This site asks a binder to cover exposed hydrophobic side chains, including a bulky tryptophan, while accommodating the charged and hydroxyl-bearing residues around them. It is mostly helical, with a loop that offers backbone groups for hydrogen bonding. The target is a transcriptional repressor from Mucilaginibacter, possibly just one domain of it, and the binder is a nanobody.

Target sequence: MNYQTQIHRASKSRLTEKQKEYNRVNDLIVEFINTLTDTKDAEFLWLEITKKGYKMSITSFYSRLKKLVEAGLIIKIHVANNKFVYKSTLY

Starting nanobody: EVQLVESGGGLVQPGGSLTLSCAASGSISSLALTAWYRQAPGKKRELVAGIFRSGNPIYMDSVKGRFTISRDNAKNSVYLQMNSLRAEDTAVYYCAAEDDSSKSWMDYWGQGTLVTVSS

Predicted structure:
């Protein structure tokens, strides 16, 4: 493969399997949060996702939550003393 | 790189107590999460308890109320106090940790310490 001949704009049709799995897991996180009618902190959410078999570092999970909030798919709420909780956009 | 060394395993009777220690070679306060896992013979390794950098602990349901995780930054160690031990707690216990650069899983693992609960 000639890497230089691949210089052109990336498109969604070129997603790697790693990128597809990253997106799939993010969709599952949003789906899980949408089943909740209350707020939960990041550590609770991480533990529940881990129990479902989705292994990831806590730091990667914080990054995913940040991106999901920025995309408007979940809501982040400041509750006190640098404590944050997350909720579904459905409630 | 962080090295983790477990100690404190042994043989105890049902209802007994043990304290496991995990000593870190690097600064334990730099770790995003430090956790205890266990593996019983013929079973998959499972999370037992963890402590986040914030000091917030988590526990699996099977150990809530019986086990307590704690961290001592000055001694660069994490502890697991195990009370009311049962035969099903018999396993090799591993200390594991992540730092801020961890992307997928626990990056650092100890060699394990055996806990046997038997009459």
């Amino acid at each position: 493969m000639n890497y230089q001949t691949q210089i052109h704009r990336a498109s969604k049709s070129r997603l790697t399997e790693k990128q597809k799995e990253y997106n799939r897991v993010n969709d599952l996180i949003v789906e899980f949060i949408n089943t909740l009618t209350d707020t939960k902190d990041a550590e609770f959410l991480w533990l529940e996702i881990t129990k479902k078999g989705y292994k990831m570092s806590i730091t990667s999970f914080y990054s995913r939550l940040k991106k999901l909030v920025e995309a408007g798919l979940i809501i982040k709420i400041h509750v006190a003393n640098n404590k944050f909780v997350y909720k579904s956009t459905l409630y | 790189e962080v090295q983790l060394v477990e100690s404190g395993g042994g043989l105890v009777q049902p209802g007994g107590s043990l304290t496991l220690s995990c000593a870190a070679s690097g600064s334990i306060s730099s770790l995003a999460l430090t956790a205890w896992y266990r593996q019983a013979p013929g079973k998959k390794r499972e999370l037992v308890a963890g402590i986040f950098r914030s000091g917030n602990p988590i526990y699996m349901d099977s150990v809530k109320g019986r086990f307590t995780i704690s961290r001592d930054n000055a001694k660069n160690s994490v502890y697991l106090q195990m009370n009311s031990l049962r035969a099903e707690d018999t396993a090799v216990y591993y200390c594991a940790a992540e730092d801020d650069s961890s992307k997928s899983w626990m990056d650092y693992w100890g060699q394990g310490t055996l806990v046997t609960v038997s009459s």

All structures and binding effects here are computed, not measured, and may be mistaken. Residues are numbered sequentially along each chain rather than by an antibody scheme.

In the starting design, the binder's Leu33 (CDR1), Phe52 and Ile58 (both CDR2) gather around target Trp46, and framework Met60 rests on target Lys51. CDR3 follows the target from Lys55 to Ile58, using Glu98, Ser102, Ser104 and Trp105. Each round makes a substitution in the current lead, initially this design, and only a variant that ranks higher is carried forward.

## Round 1: L33P

The binder's Leu33 lies against target Trp46. Replacing it with proline is predicted to be severely damaging, and the variant has no reliable binding pose. Proline shortens the side chain's reach and constrains the backbone, so it probably both uncovers the tryptophan and distorts CDR1.

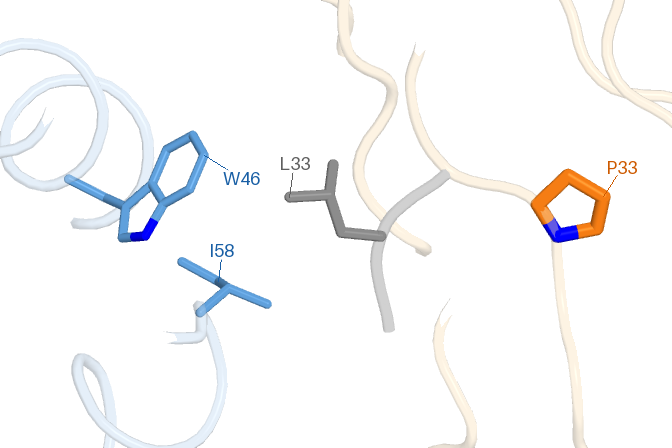
L33P overlaid on the earlier design's pose, with the old side chain gray, the new one orange, and target Trp46 and Ile58 blue. Throughout, dashed lines are the polar contacts of just the one model drawn; only those that persist from model to model count as bonds in the text.

## Round 2: N56A

Asn56 in CDR2 only grazes target Asp41 and Glu43. With alanine there, the ranking is essentially unchanged. Ala56 makes no consistent contact, while binder Trp105 gains packing against target Trp46, Thr50 and Met56. The asparagine amide appears to contribute little.

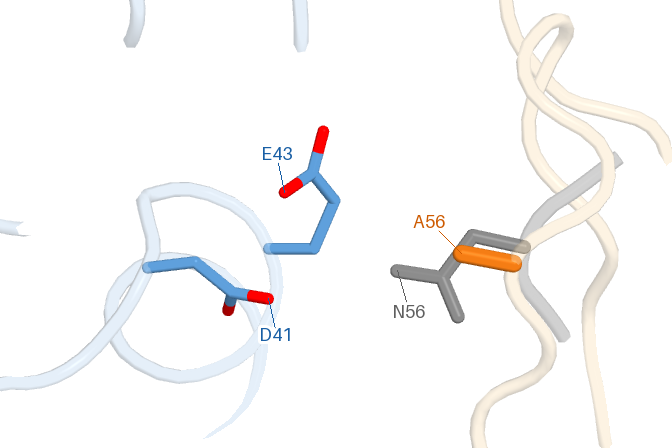
N56A beside target Asp41 and Glu43.

## Round 3: S104M

Ser104 in CDR3 shares a backbone-to-backbone hydrogen bond with target Ser57. Methionine is predicted to be tolerated, without benefit. The bond gives way to a glancing contact, and binder Trp105 picks up target Met56. Either the bond is worth little or the new packing offsets its loss.

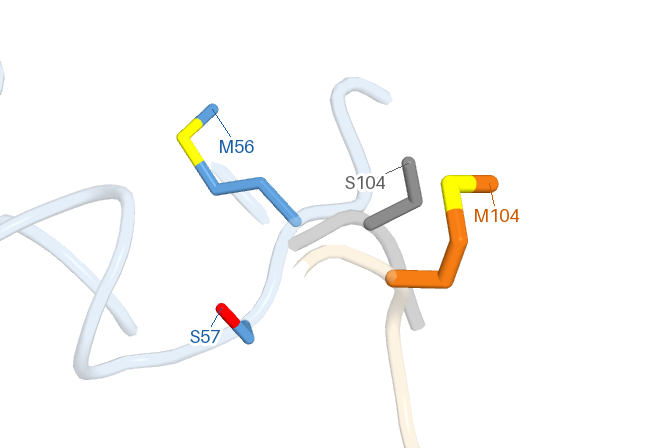
S104M with target Met56 and Ser57.

## Round 4: S102L

The backbone of binder Ser102 also hydrogen-bonds to target Ser57. The leucine variant ranks about level with the current lead. Leu102 finds no lasting partner and the Ser104 bond disappears too, but binder Lys103 and Trp105 now meet target Thr59 and Met56, respectively. CDR3 seems able to trade these contacts at little cost.

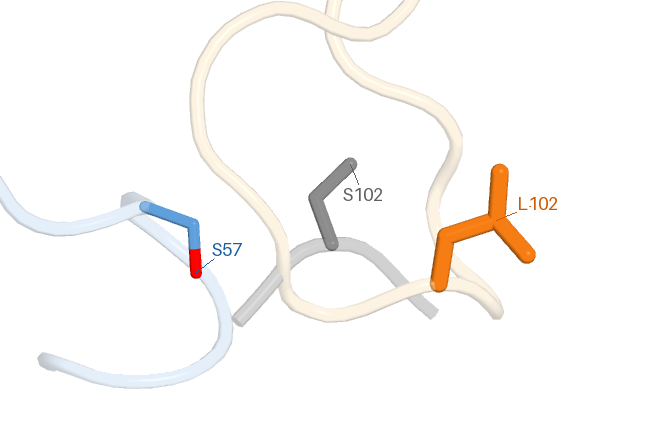
S102L near target Ser57.

## Round 5: F52Y

Phe52 in CDR2 nestles among target Glu43, Trp46 and Ile58, and tyrosine adds a hydroxyl to its ring tip. The variant ranks far lower and cannot be placed on the target with confidence. A likely explanation is that the ring fits snugly, leaving a hydroxyl neither room nor a hydrogen-bond partner.

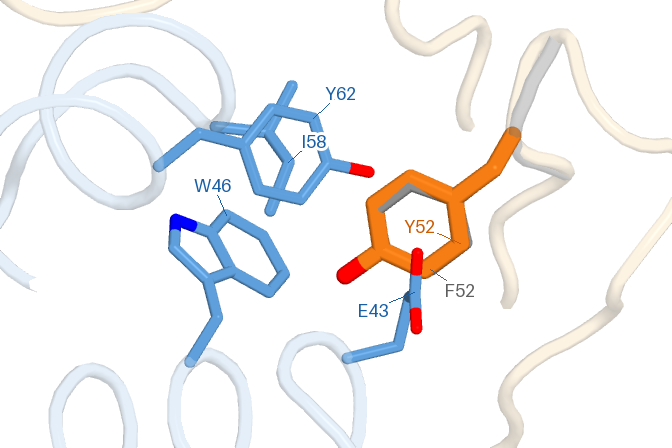
F52Y overlaid on the earlier design's pose, with target Glu43, Trp46, Ile58 and Tyr62.

## Round 6: A32M

Ala32 in CDR1 brushes target Ile58 and Thr59. Lengthening it to methionine leaves predicted binding much the same. Met32 reaches target Tyr62 and binder Trp105 adds target Met56, while the Ser104 backbone bond is lost. The extra packing may only repay the cost of ordering a flexible side chain.

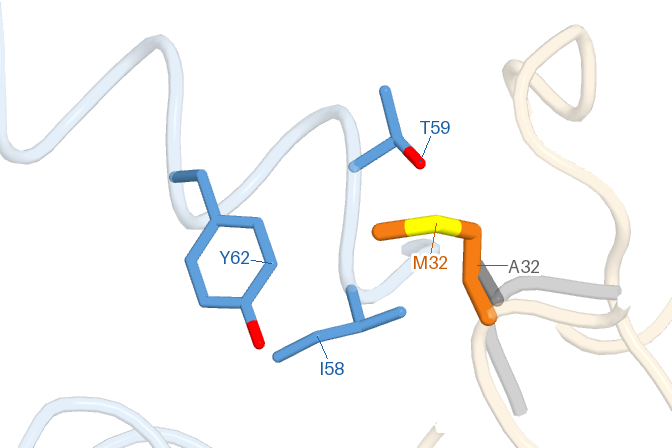
A32M with target Ile58, Thr59 and Tyr62.

## Round 7: L33F

Phenylalanine replaces binder Leu33, which contacts target Trp46. The substitution is predicted to be neutral. Phe33 keeps that contact and binder Trp105 gains target Met56, but binder Ile58 leaves Trp46, Met60 leaves target Lys51, and the Ser104 bond goes. A larger hydrophobe evidently fits, perhaps by shifting its neighbors.

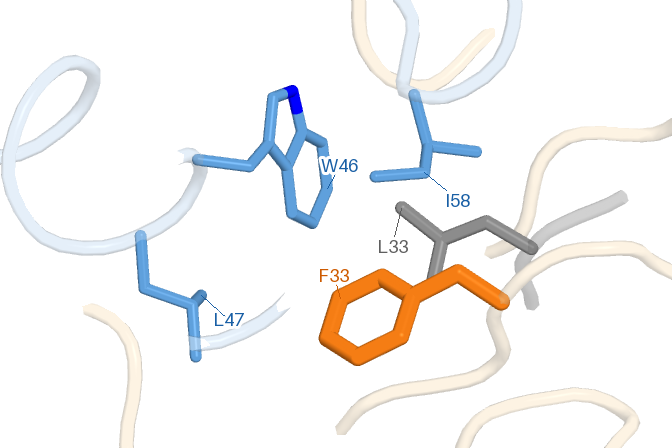
L33F with target Trp46, Leu47 and Ile58.

## Round 8: Y59F

Tyr59 in CDR2 has only marginal contact with target Leu47. Removing its hydroxyl makes no appreciable difference to the ranking. Phe59 is just as peripheral, and the Ser104 bond to target Ser57 is again absent. The hydroxyl looks dispensable, and the starting design remains the current lead.

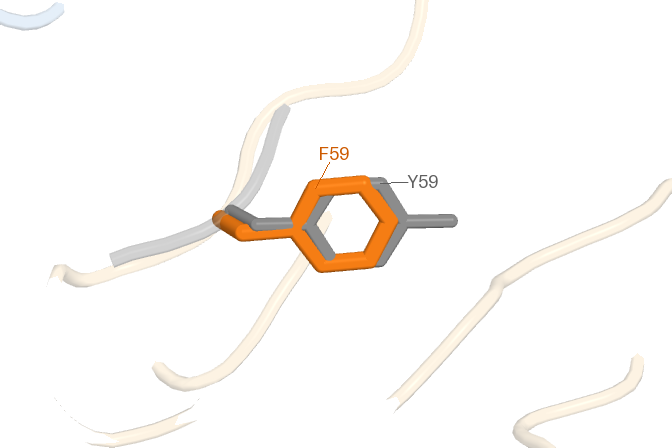
Y59F, with no target residue close enough to be drawn.

## Round 9: D100P

Asp100 in CDR3 makes faint contact with target Thr59. Proline here is predicted to improve binding greatly, and the variant becomes the current lead.

The backbone of Pro100 now hydrogen-bonds to Thr59, necessarily through its carbonyl, since proline has no amide hydrogen. The backbone of binder Lys103 takes over target Ser57 from Ser102 and Ser104, and Trp105 adds target Met56. Proline plausibly holds CDR3 in a shape that suits this surface, although removing the aspartate's charge may also help.

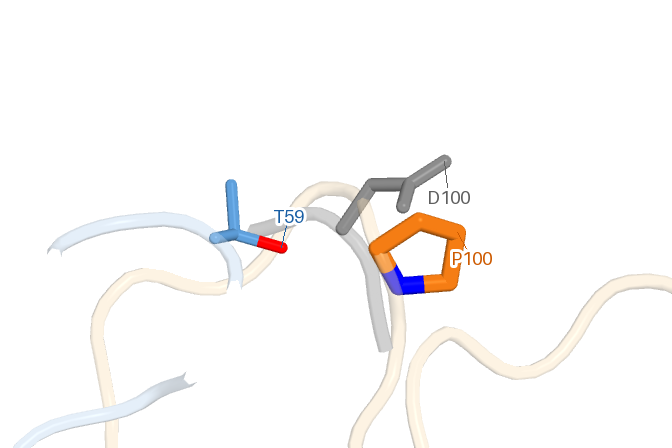
D100P beside target Thr59.

## Round 10: A32V

Binder Ala32, lightly touching target Ile58 and Thr59, becomes valine. This variant ranks lower, even though Val32 packs against target Ile58 and binder Glu98 gains a hydrogen bond to the Thr59 backbone. The contacts do not explain the decline. Branching next to the backbone may be harder to accommodate than methionine's flexible chain, though methionine was tested without Pro100.

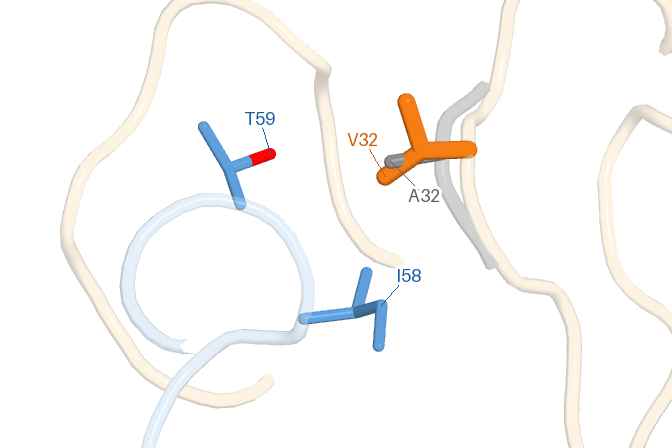
A32V with target Ile58 and Thr59.

## Round 11: W105Y

Trp105 in CDR3 lies across target Lys55 and Met56. Tyrosine is predicted to be tolerated but no better, so tryptophan stays. Tyr105 retains both contacts and adds target Trp46. Binder Glu98 gains hydrogen bonds to the backbone and side chain of target Thr59, while Lys103 loses its bond to Ser57. These changes appear to cancel.

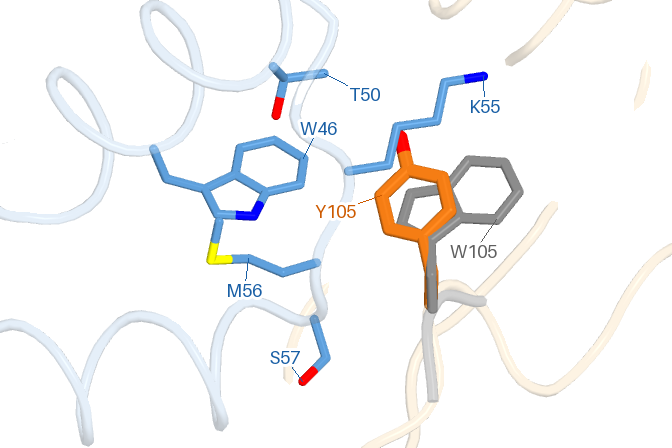
W105Y among target Trp46, Thr50, Lys55, Met56 and Ser57.

## Round 12: K103L

Binder Lys103 engages target Ser57 through its backbone. Substituting leucine is predicted to impair binding. The bond survives, and Leu103 adds packing against target Thr59 and Ser60. A nonpolar side chain may shield those hydroxyls from water without offering them a partner, or the lysine's charge may matter.

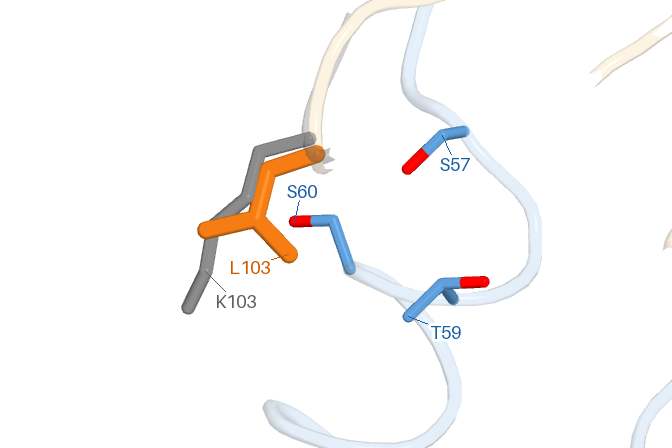
K103L with target Ser57, Thr59 and Ser60.

## Round 13: F52Y

With Pro100 in place, tyrosine again replaces binder Phe52 against target Glu43, Trp46 and Ile58. Predicted binding suffers heavily, and no dependable pose emerges. The altered CDR3 apparently cannot compensate for a hydroxyl in this hydrophobic cluster.

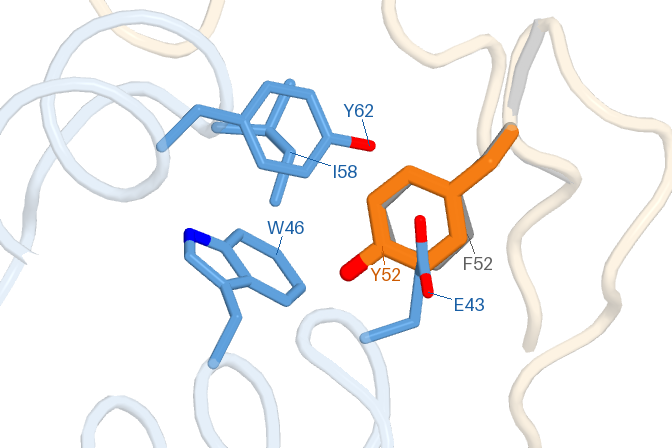
F52Y superimposed on the earlier design's pose, near target Glu43, Trp46, Ile58 and Tyr62.

## Round 14: N56Q

Binder Asn56 sits at the limit of contact with target Asp41 and Glu43, and glutamine extends the same amide by one methylene. The substitution is predicted to be advantageous and joins D100P in the current lead. Gln56 hydrogen-bonds to Asp41 and lies along Glu43. Reach is the likely reason, which would also explain why alanine cost nothing: asparagine seems too short to engage this acidic edge.

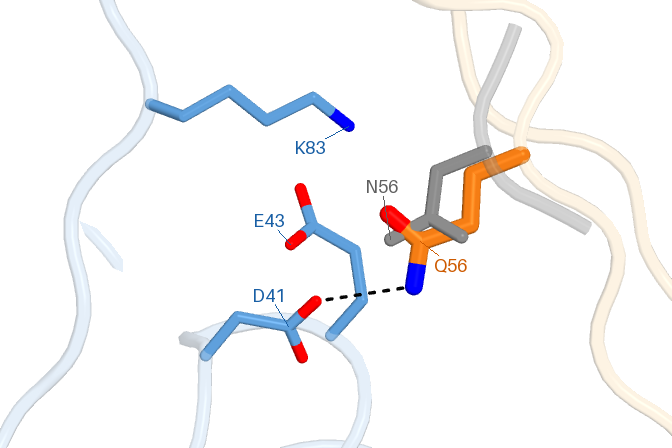
N56Q with target Asp41, Glu43 and Lys83.

## Round 15: L33V

Valine takes the place of binder Leu33 beside target Trp46. The design ranks far below the current lead. Val33 loses the tryptophan and merely skims target Ile58. Given that phenylalanine is tolerated and proline is not, the position seems to need a hydrophobe long enough to reach Trp46.

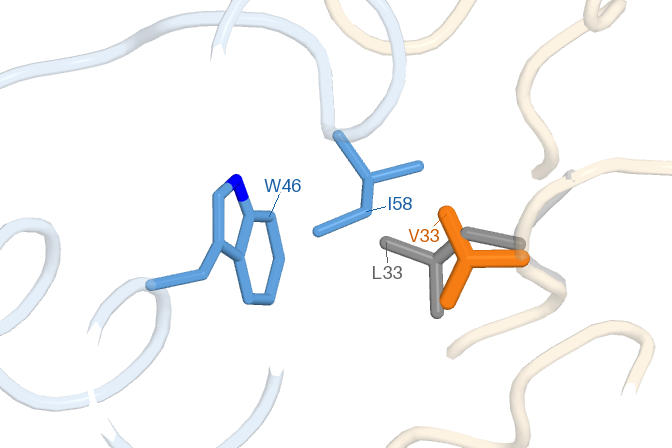
L33V with target Trp46 and Ile58.

## Round 16: F52Y

Binder Phe52, still contacting target Glu43, Trp46 and Ile58, is changed to tyrosine in the N56Q/D100P background. Once more the variant ranks far lower, with its placement on the target unresolved. The same result in three backgrounds points to a local intolerance of the hydroxyl.

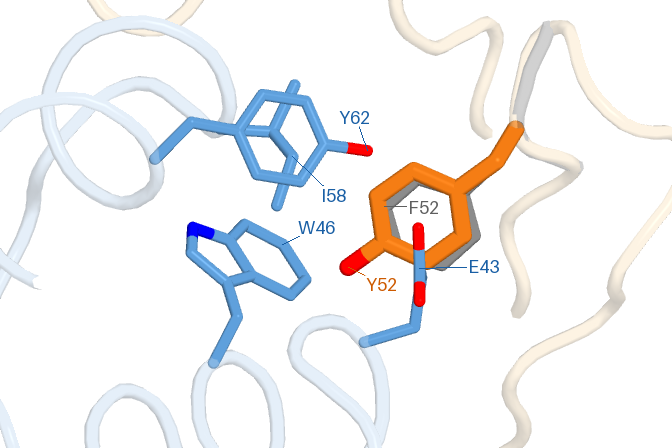
F52Y laid onto the earlier design's pose, beside target Glu43, Trp46, Ile58 and Tyr62.

## Round 17: Y59R

Arginine replaces binder Tyr59, which scarcely meets target Leu47. The change is predicted to be strongly damaging. Arg59 keeps the same marginal contact, so the interface offers no direct explanation. Since phenylalanine is tolerated, the aromatic ring may support the nanobody's own structure around CDR2, or a positive charge may be unwelcome here.

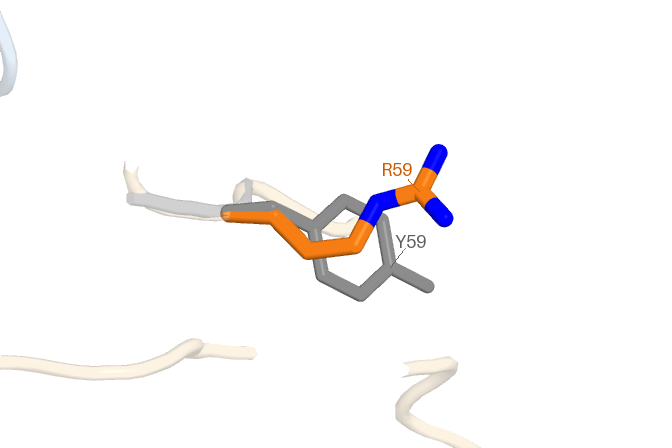
Y59R, with no target residue near enough to show.

## Round 18: W105F

Binder Trp105, resting on target Lys55 and Met56, is reduced to phenylalanine. The variant ranks lower, although Phe105 touches both residues. Its smaller ring probably covers the loop less fully. Tyrosine may have escaped that penalty through its hydroxyl or the additional contacts that came with it.

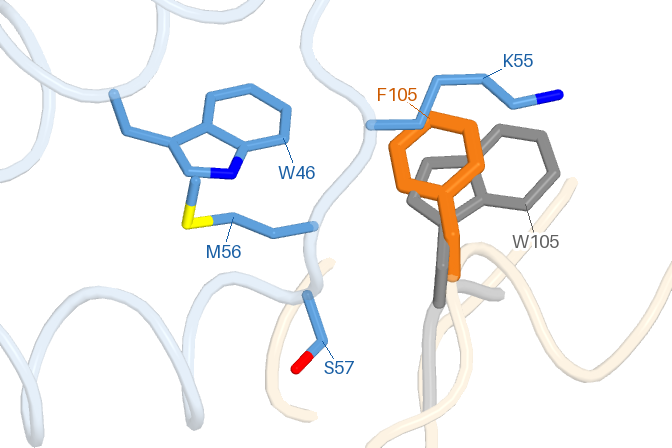
W105F with target Trp46, Lys55, Met56 and Ser57.

## Round 19: I58V

The binder's Ile58 in CDR2 packs against target Trp46 and Leu47, and valine trims it by one carbon. This variant ranks higher and becomes the current lead. Val58 keeps target Leu47 but gives up Trp46, so added contact at this position cannot account for the gain. The smaller side chain may let its neighbors settle more comfortably around the tryptophan.

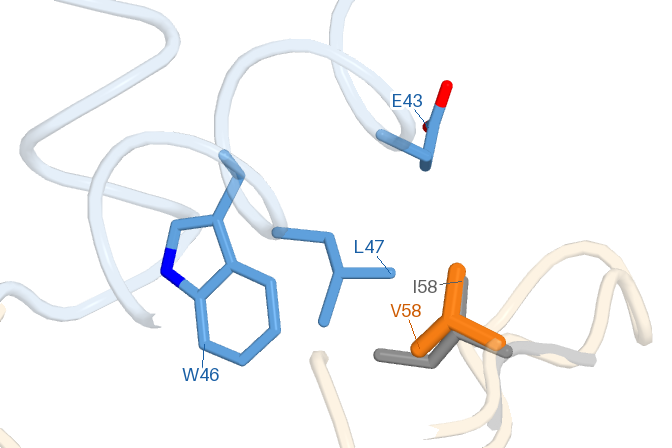
I58V with target Glu43, Trp46 and Leu47.

## The resulting design and the target's preferences

The best design overall is N56Q/I58V/D100P, which ranks far higher than the start and has a confidently predicted interface.

Final nanobody: EVQLVESGGGLVQPGGSLTLSCAASGSISSLALTAWYRQAPGKKRELVAGIFRSGQPVYMDSVKGRFTISRDNAKNSVYLQMNSLRAEDTAVYYCAAEDPSSKSWMDYWGQGTLVTVSS

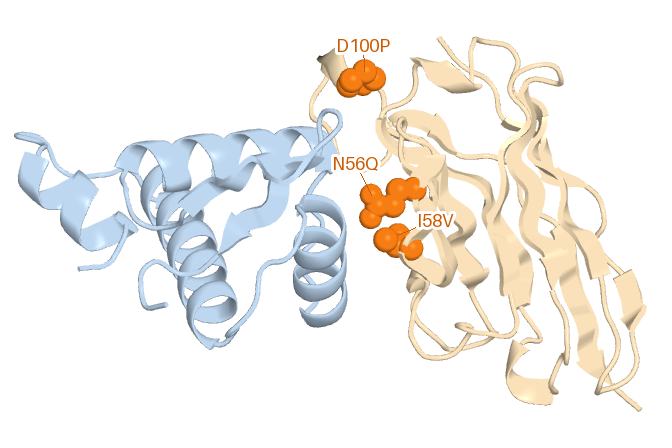
The final complex, with the target pale blue, the binder pale orange, and the N56Q/I58V/D100P side chains as orange spheres.

The predictions favor a closely fitted hydrophobic cluster around target Trp46. On the binder, that means phenylalanine at 52, leucine or phenylalanine at 33, and a compact valine at 58 against target Leu47. The framework also takes part in the final model: binder Leu47 meets Trp46, Met60 lies against target Lys51, and Asp61 forms a salt bridge with that lysine. These framework positions were never varied, so their importance is untested.

Around this center, the predictions favor a glutamine at binder position 56 that reaches target Asp41, and tryptophan or tyrosine at 105 over target Lys55 and Met56. They strongly prefer proline to aspartate at 100, in a CDR3 whose Glu98 bonds to the backbone of target Ile58 and whose Lys103 backbone bonds to target Ser57. Binder positions 102 and 104 appear permissive, at least in the starting loop, while 59 does best with an aromatic ring.

The predictions disfavor a hydroxyl on the binder's ring at 52, proline or valine at 33, and arginine at 59, and less severely valine at 32, leucine at 103 and phenylalanine at 105. Extra contact alone is a poor guide on this target, where the higher-ranking variants come from small adjustments to side-chain length and backbone freedom.